Nanobody variants against a DUF3572 family protein

The target was a DUF3572 family protein from Sphingomonadales.

Target sequence: MTIPIRESSGPEAKTVALMALSWVLQDEDRAQRLLSLTGLEPDHLRHALGDPAVLASILDFLANHERDLLSASEALDLSPDIIVAARNRLAPPPDEM

Starting nanobody (VHH), numbered sequentially along the chain: QVQLVESGGGVVQPGRSLRLSCAASGFTGKLLIMGWYRQAPGKQRELVARIISVVDYTNYADSVKGRFTISRDNSKNTMYLQMNSLKPEDTAVYYCAAKVFRSSGGSTIHWGQGTQVTVSS

Predicted starting complex, target first:
């Protein structure tokens, strides 16, 4: 599918999620909240970074937590809208992983 | 102070290889991203490859996938870009970059001085 508008796009959704994850994991409190709320185990997380559903759940963690979303937005130099849009692009069918 | 020093650029024929190095020092905050960017004359600076810290996930521009490989040697604080099957369109100044988390919140990006890569037939 050809995308006609370029200037409105931020970075690729996967990249946004991975930058967000790096930021989350570098703070012990945020990292524990992410793992606790998402149910992701550290070992599973490393092997699942290619999975859009896993990436979407990381961004869900931010999107459902306004203070973290705003802090991530500042740290990553990405507007909250770009972060939320990345989550929406990564949303998989609700089936299995 | 964060310092990034690139090396390994040069003039090569199409189809050949080069390896760029970026020696990093002076990190006072936690590293978020390291990567390589390039800028050809008359063009905007573009991402070539990056490693996202902690998760060690690599990301490549479509134009270099399968030909370039980014890597890090943490014991030497050095990042590399292995560039194989070079093409004239890879001609550019290549910049090492690092995005570092600040303790006060937010992040700062640091740039190297750049190293010229010229691929000429």
């Amino acid at each position: 599918m050809t995308i006609p508008i370029r200037e409105s796009s931020g970075p690729e959704a996967k990249t946004v999620a991975l930058m967000a994850l790096s930021w989350v994991l570098q703070d012990e409190d945020r990292a524990q909240r992410l793992l606790s709320l998402t149910g992701l185990e550290p070992d599973h997380l490393r092997h699942a970074l290619g999975d859009p559903a896993v990436l979407a759940s990381i961004l869900d963690f931010l999107a459902n937590h306004e203070r973290d979303l705003l802090s991530a937005s500042e740290a990553l130099d990405l507007s909250p809208d770009i972060i939320v849009a990345a989550r929406n692009r990564l949303a998989p069918p609700p089936d299995e992983m | 102070q964060v310092q990034l020093v690139e090396s390994g650029g040069g003039v090569v024929q199409p189809g050949r290889s080069l390896r760029l190095s970026c020696a990093a020092s002076g990190f006072t905050g936690k590293l978020l991203i390291m990567g390589w960017y390039r800028q050809a004359p008359g063009k905007q600076r573009e991402l070539v490859a990056r490693i996202i810290s902690v998760v060690d996930y690599t990301n490549y521009a479509d134009s270099v996938k399968g030909r370039f490989t980014i890597s890090r040697d943490n014991s030497k604080n050095t990042m590399y870009l292995q560039m194989n099957s070079l093409k004239p369109e890879d001609t550019a100044v290549y910049y090492c970059a690092a995005k570092v988390f600040r303790s006060s919140g937010g992040s700062t990006i640091h740039w190297g001085q750049g190293t010229q890569v010229t691929v000429s037939s």

All structures and binding effects described here came from computation, not from measurement.

Round 1 made two changes to the starting binder, Y57L in CDR2 and F101W in CDR3. Y57 had rested against target K14 and L18, and F101 against target W23. Predicted binding was much weaker, so the starting sequence remained the working design. The variant could not be placed reliably on the target, and the loss could not be assigned to either change alone.

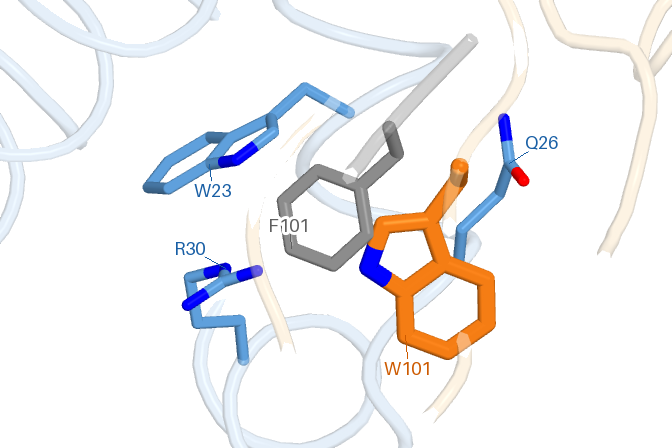
F101W overlaid on the earlier pose, with the old side chain in gray, the new one in orange, and target W23, Q26 and R30 in blue. Each close-up shows one of several predicted models, with close polar atoms joined by dashes; the discussion ignores those that don't recur across predictions.

Round 2 tried R50M in CDR2, where the arginine had only grazed target T15. The change was computed to be favorable and entered the working design. M50 lay against target T15 and M19, suggesting that an uncharged side chain suited this patch of helix. The pose also shifted: binder V55 reached target L18, and binder Y57 gained packing and a hydrogen bond with target T15, while binder K30 and S53 lost their links to target Q26 and S22, respectively. The benefit may have come partly from this repositioning.

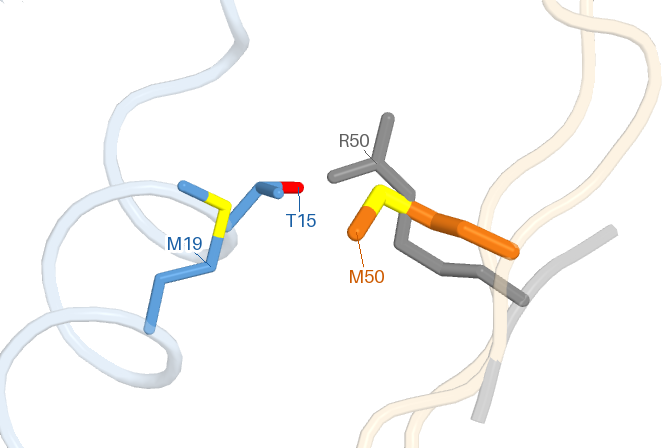
R50M in the binder, beside target T15 and M19.

Round 3 introduced F101N. In the working design, the phenylalanine ring sat among target S22, W23, Q26, A75 and L76. Computed binding went down, and F101 was kept. The asparagine only brushed target W23, Q26 and A75. The binder shifted, picking up contacts elsewhere but losing those its V55 and Y57 had just gained. A small polar side chain probably could not fill the space between the target's helices as the ring had.

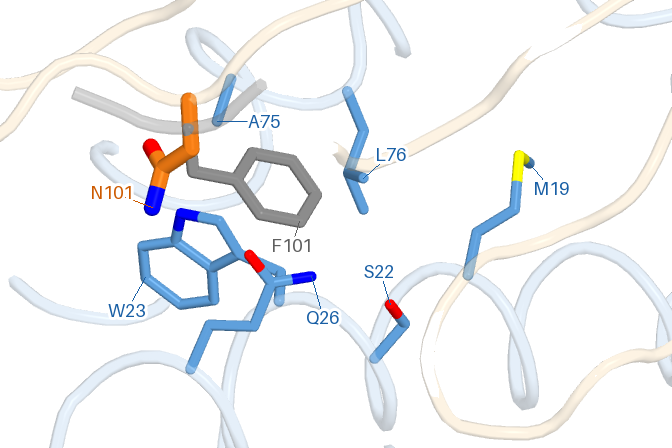
F101N among target M19, S22, W23, Q26, A75 and L76.

Round 4 combined N59V in CDR2 with S107F in CDR3. N59 had hydrogen-bonded to target T15, while S107 had touched target A75 and hydrogen-bonded to its backbone. The modelled interaction got weaker, and neither change was retained. V59 hardly reached T15, and F107 lay against target L76 and D77. In the shifted pose, binder K30 regained target Q26, but binder Y57 lost T15. Giving up two hydrogen-bonding side chains was a plausible cost, though their shares could not be separated.

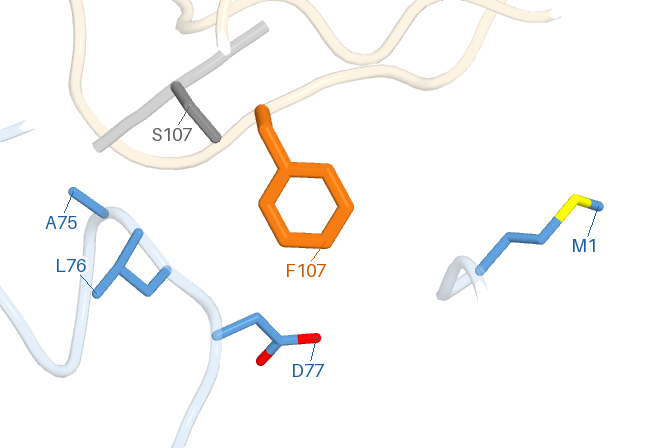
S107F with target M1, A75, L76 and D77.

Round 5 tested G106P at a CDR3 glycine that had made only faint contact with target E74 and A75. It was predicted to be severely damaging and was dropped. No dependable pose emerged. Proline restricts the backbone far more than glycine does, so it may have denied the loop a shape it needed.

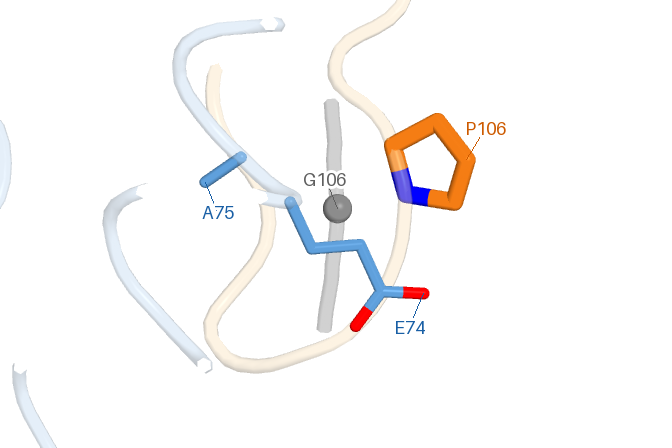
G106P next to target E74 and A75.

Round 6 paired L32N in CDR1 with F101Y. L32 had leaned on target S22 and Q26, and F101 had touched both of these along with target W23, A75 and L76. Predicted binding was stronger, and both changes were carried forward. Y101 preserved the ring's contacts and added a hydrogen bond to S22, while N32 only skimmed S22 and Q26. Binder V55 also picked up target L21. The tyrosine hydroxyl offered a likely explanation, but neither change was tested alone.

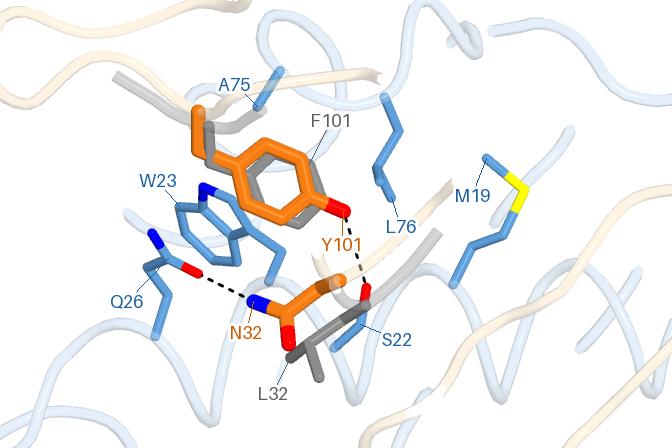
F101Y and L32N with target M19, S22, W23, Q26, A75 and L76.

Round 7 made the change I52M in CDR2, where isoleucine had packed against target L18 and M19. Computed binding went down sharply, so I52 stayed. There was no trustworthy pose from which to read new contacts. Since methionine is also hydrophobic, the site may have depended on the compact, branched shape of isoleucine.

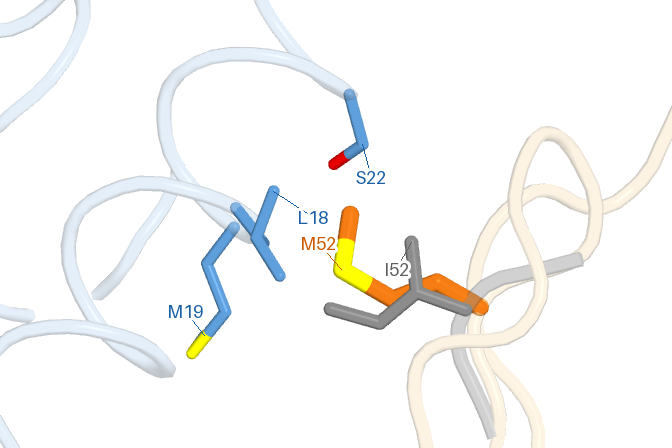
I52M laid onto the earlier pose, near target L18, M19 and S22.

Round 8 tried G35A at a binder position with no persistent target contact. The change was predicted to be tolerated, with binding about the same, and the working design kept its glycine. Alanine made no lasting contact either, which probably explained why the extra methyl group mattered so little.

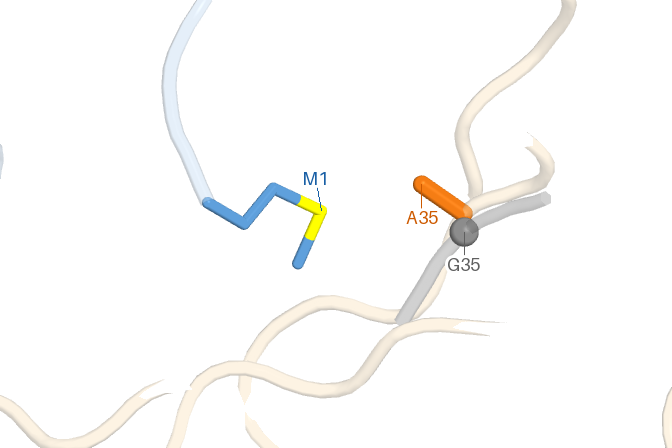
G35A in the binder, shown with target M1.

In round 9, I33G removed a CDR1 side chain that had rested on target M19. This was computed to be highly unfavorable and was not kept. The variant had no well-defined position on the target. Glycine would have taken away hydrophobic cover for M19 and may also have loosened the loop.

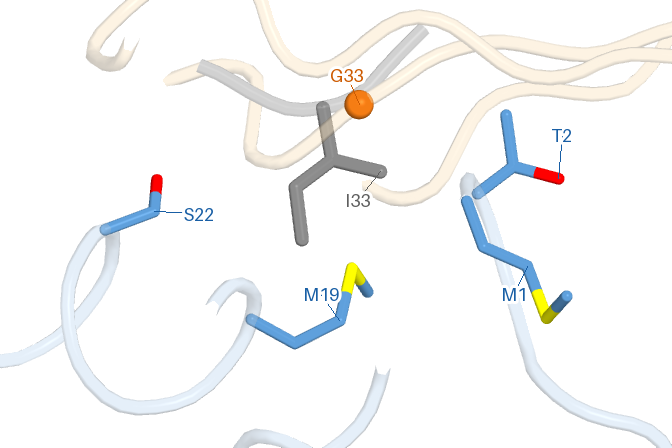
I33G with target M1, T2, M19 and S22.

Round 10 tested Y57G. The tyrosine had lain along target K14, T15 and L18 and hydrogen-bonded to T15. The modelled interaction got much weaker, and Y57 was retained. Glycine made no steady contact. Farther away, binder Y101 lost its hydrogen bond to target S22, and binder S107 its packing against target A75. The ring therefore seemed to help seat the whole binder as well as cover its own stretch of helix.

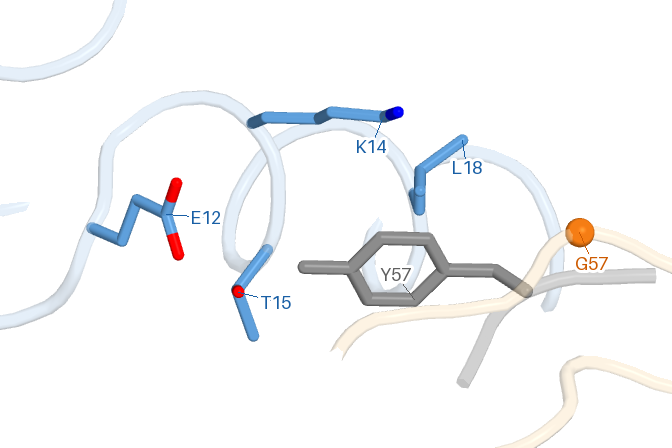
Y57G beside target E12, K14, T15 and L18.

Round 11 introduced V55F in CDR2, where valine had touched target L18, L21 and L49. Predicted binding was essentially unchanged, and V55 stayed. The phenylalanine kept those contacts and extended to target S22 and L25. Binder N59 gained a hydrogen bond to target E12 and binder K99 reached target M19, while binder V54 lost target S22. The leucine-rich patch apparently had room for a ring, but the added contacts brought no net benefit.

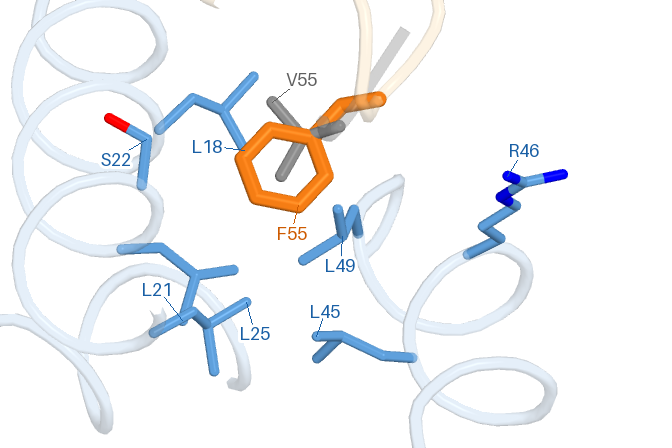
V55F among target L18, L21, S22, L25, R46 and L49.

Round 12 applied M50R, restoring the starting residue where methionine had contacted target T15 and M19. The change was predicted to be advantageous and joined the working design. R50 now formed a salt bridge with target E7 while still lying against M19. The binder's framework also engaged the target's N-terminal loop, with Y37 and W111 on target I5 and L47 on E7. Round 2 had favored the opposite swap, but arginine had lacked this salt bridge then. The pose or the two changes from round 6 may have altered what it could reach.

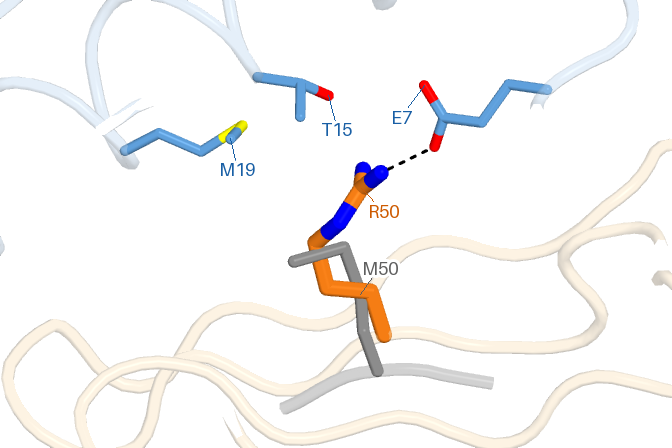
M50R with target E7, T15 and M19.

Round 13 combined V55Y and G106A. V55 had sat against target L18, L21 and L49, and G106 had grazed target E74 and A75. Together they made predicted binding far weaker, and both were discarded. No reliable pose was available to show why. A hydroxyl among the leucines or a methyl group in the CDR3 loop could each have been responsible.

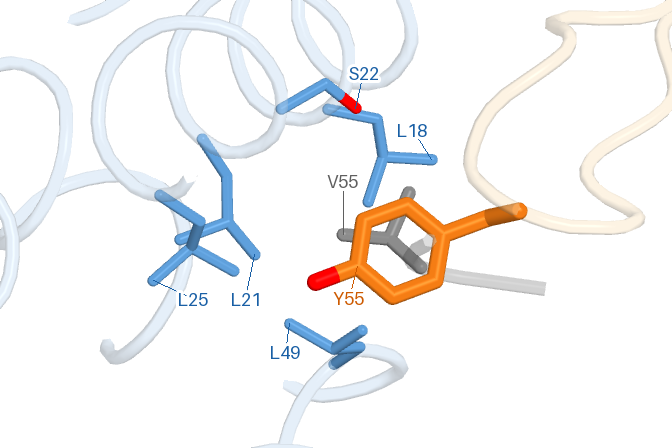
V55Y near target L18, L21, S22, L25 and L49.

Round 14 tried V54Y at a CDR2 valine that had touched target S22. The change was computed to be strongly unfavorable, and the valine remained. The binding arrangement was too uncertain to interpret, though a large ring may not have fitted so close to the target helix.

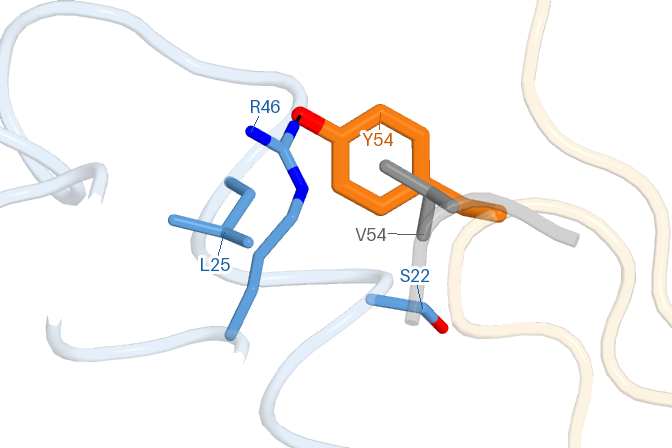
V54Y beside target S22, L25 and R46.

Round 15 tested V55P, again replacing the valine that met target L18, L21 and L49. Computed binding went down steeply, and the change was set aside. The variant could not be positioned with confidence. Because phenylalanine had been tolerated here, the likely problem was proline's effect on the CDR2 backbone.

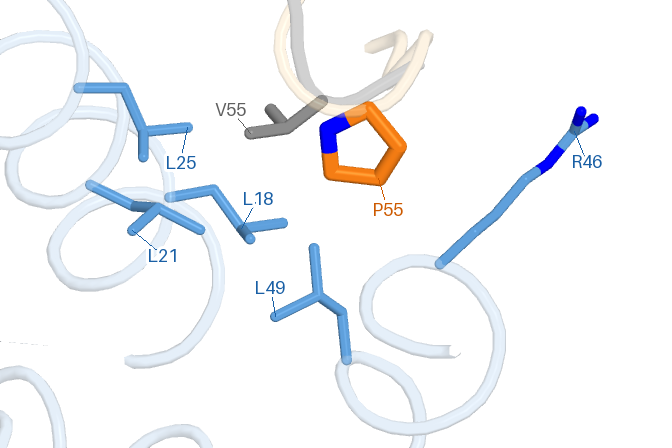
V55P superimposed on the earlier pose, with target L18, L21, L25, R46 and L49.

In round 16, V54L lengthened the side chain that had rested on target S22. The modelled interaction became far weaker, leaving the working design as it was. Leucine touched both S22 and target L25, but binder N32 lost a hydrogen bond it had been making to target Q26, and binder Y101 no longer packed against S22. Taken with V54Y, this suggested that extra bulk here disturbed the fit of nearby binder residues.

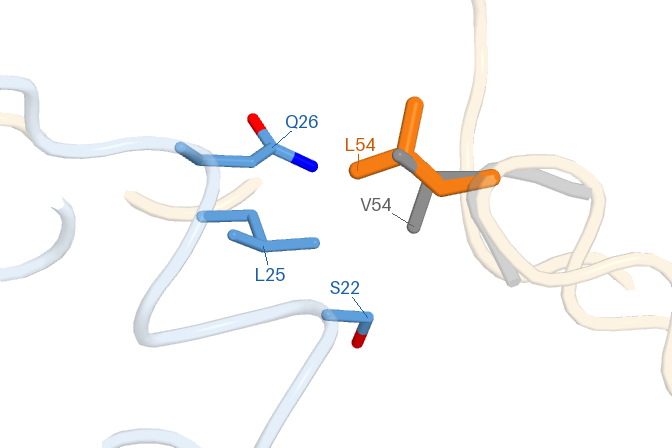
V54L with target S22, L25 and Q26.

Round 17 made the change K99Y in CDR3. The lysine had hydrogen-bonded to the backbone of target A75 and formed a salt bridge with target D77. The swap was predicted to be very damaging, so K99 was kept. Tyrosine lay against target L76 and made neither polar link. Binder I33 gained contact with target S22, but binder Y101 lost its hold on S22 and binder N32 its bond to target Q26. A positive charge probably suited the exposed carbonyls and neighboring aspartate at this helix end.

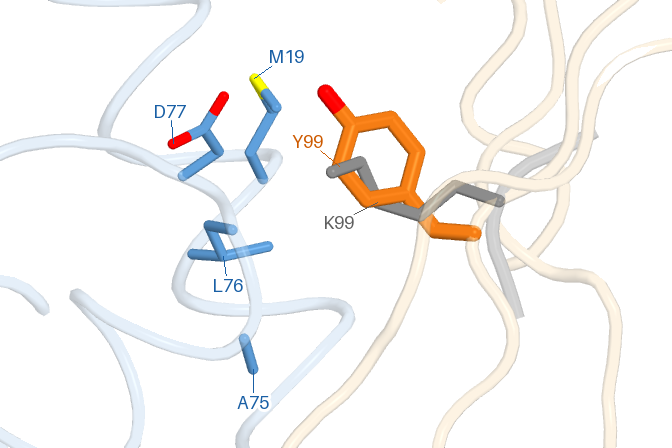
K99Y near target M19, A75, L76 and D77.

Round 18 introduced Y101T. The tyrosine had nestled among target S22, W23, Q26, A75 and L76, with a hydrogen bond to S22. Predicted binding was much weaker, and Y101 stayed. The binder took a different pose, in which threonine only brushed target E74. As with asparagine in round 3, a short side chain seemed unable to bridge the two helices.

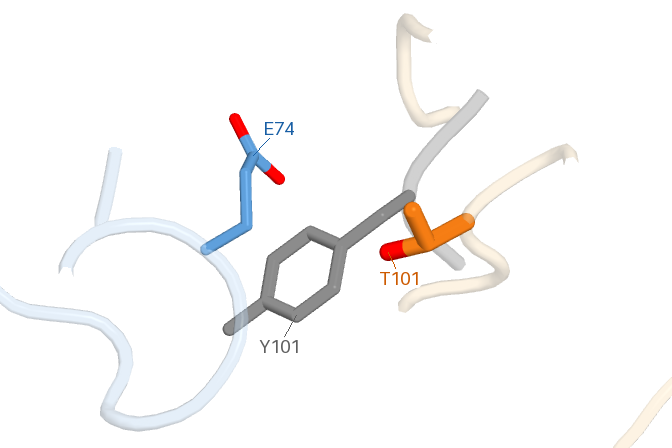
Y101T beside target E74, with the old binder laid onto the new pose.

Round 19 tried G106F at the glycine that had lightly touched target E74 and A75. Computed binding went down by a large margin, and the change was not adopted. Phenylalanine packed against E74, but binder K99 lost its salt bridge to target D77, and binder Y101 lost both its packing and its hydrogen bond with target S22. Together with G106P, this suggested that CDR3 relied on a small, flexible residue here to position its other side chains.

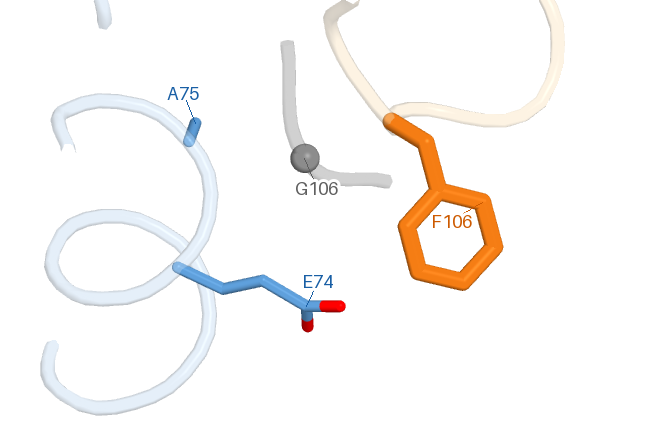
G106F next to target E74 and A75.

The best design overall was the working design from round 12: QVQLVESGGGVVQPGRSLRLSCAASGFTGKLNIMGWYRQAPGKQRELVARIISVVDYTNYADSVKGRFTISRDNSKNTMYLQMNSLKPEDTAVYYCAAKVYRSSGGSTIHWGQGTQVTVSS

It differed from the start only by L32N and F101Y, since position 50 had returned to arginine. Its predicted binding was much stronger than that of the starting nanobody, and its interface was modelled with moderate confidence.

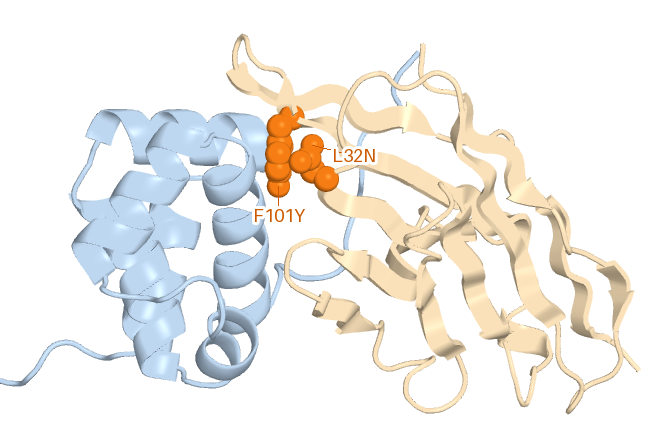
The whole final complex, with the target in pale blue, the binder in pale orange and the side chains that differ from the start as orange spheres.

Overall, the predictions favored a binder that covered the target helix from K14 to Q26 with closely fitting hydrophobic side chains. These were isoleucines at binder positions 33 and 52 over target M19, a small valine at 54, valine or phenylalanine at 55 against the target's leucines, and tyrosine at 57 along target K14, T15 and L18. Binder position 101 did best with a six-membered aromatic ring between that helix and target A75 and L76, particularly tyrosine bonded to target S22 and accompanied by binder N32.

Around this core, the favored design matched the target's charges and polar groups: binder K99 with target D77, binder S107 with the backbone of target A75, and binder R50 with target E7 when the pose allowed. Binder D56 also paired with target R46, though it was never varied. The predictions argued against stripping the side chains from binder positions 33 or 57, shrinking 101, putting methionine at 52, enlarging 54, placing proline at 55, trading the charge at 99 for a ring, or replacing the glycine at 106.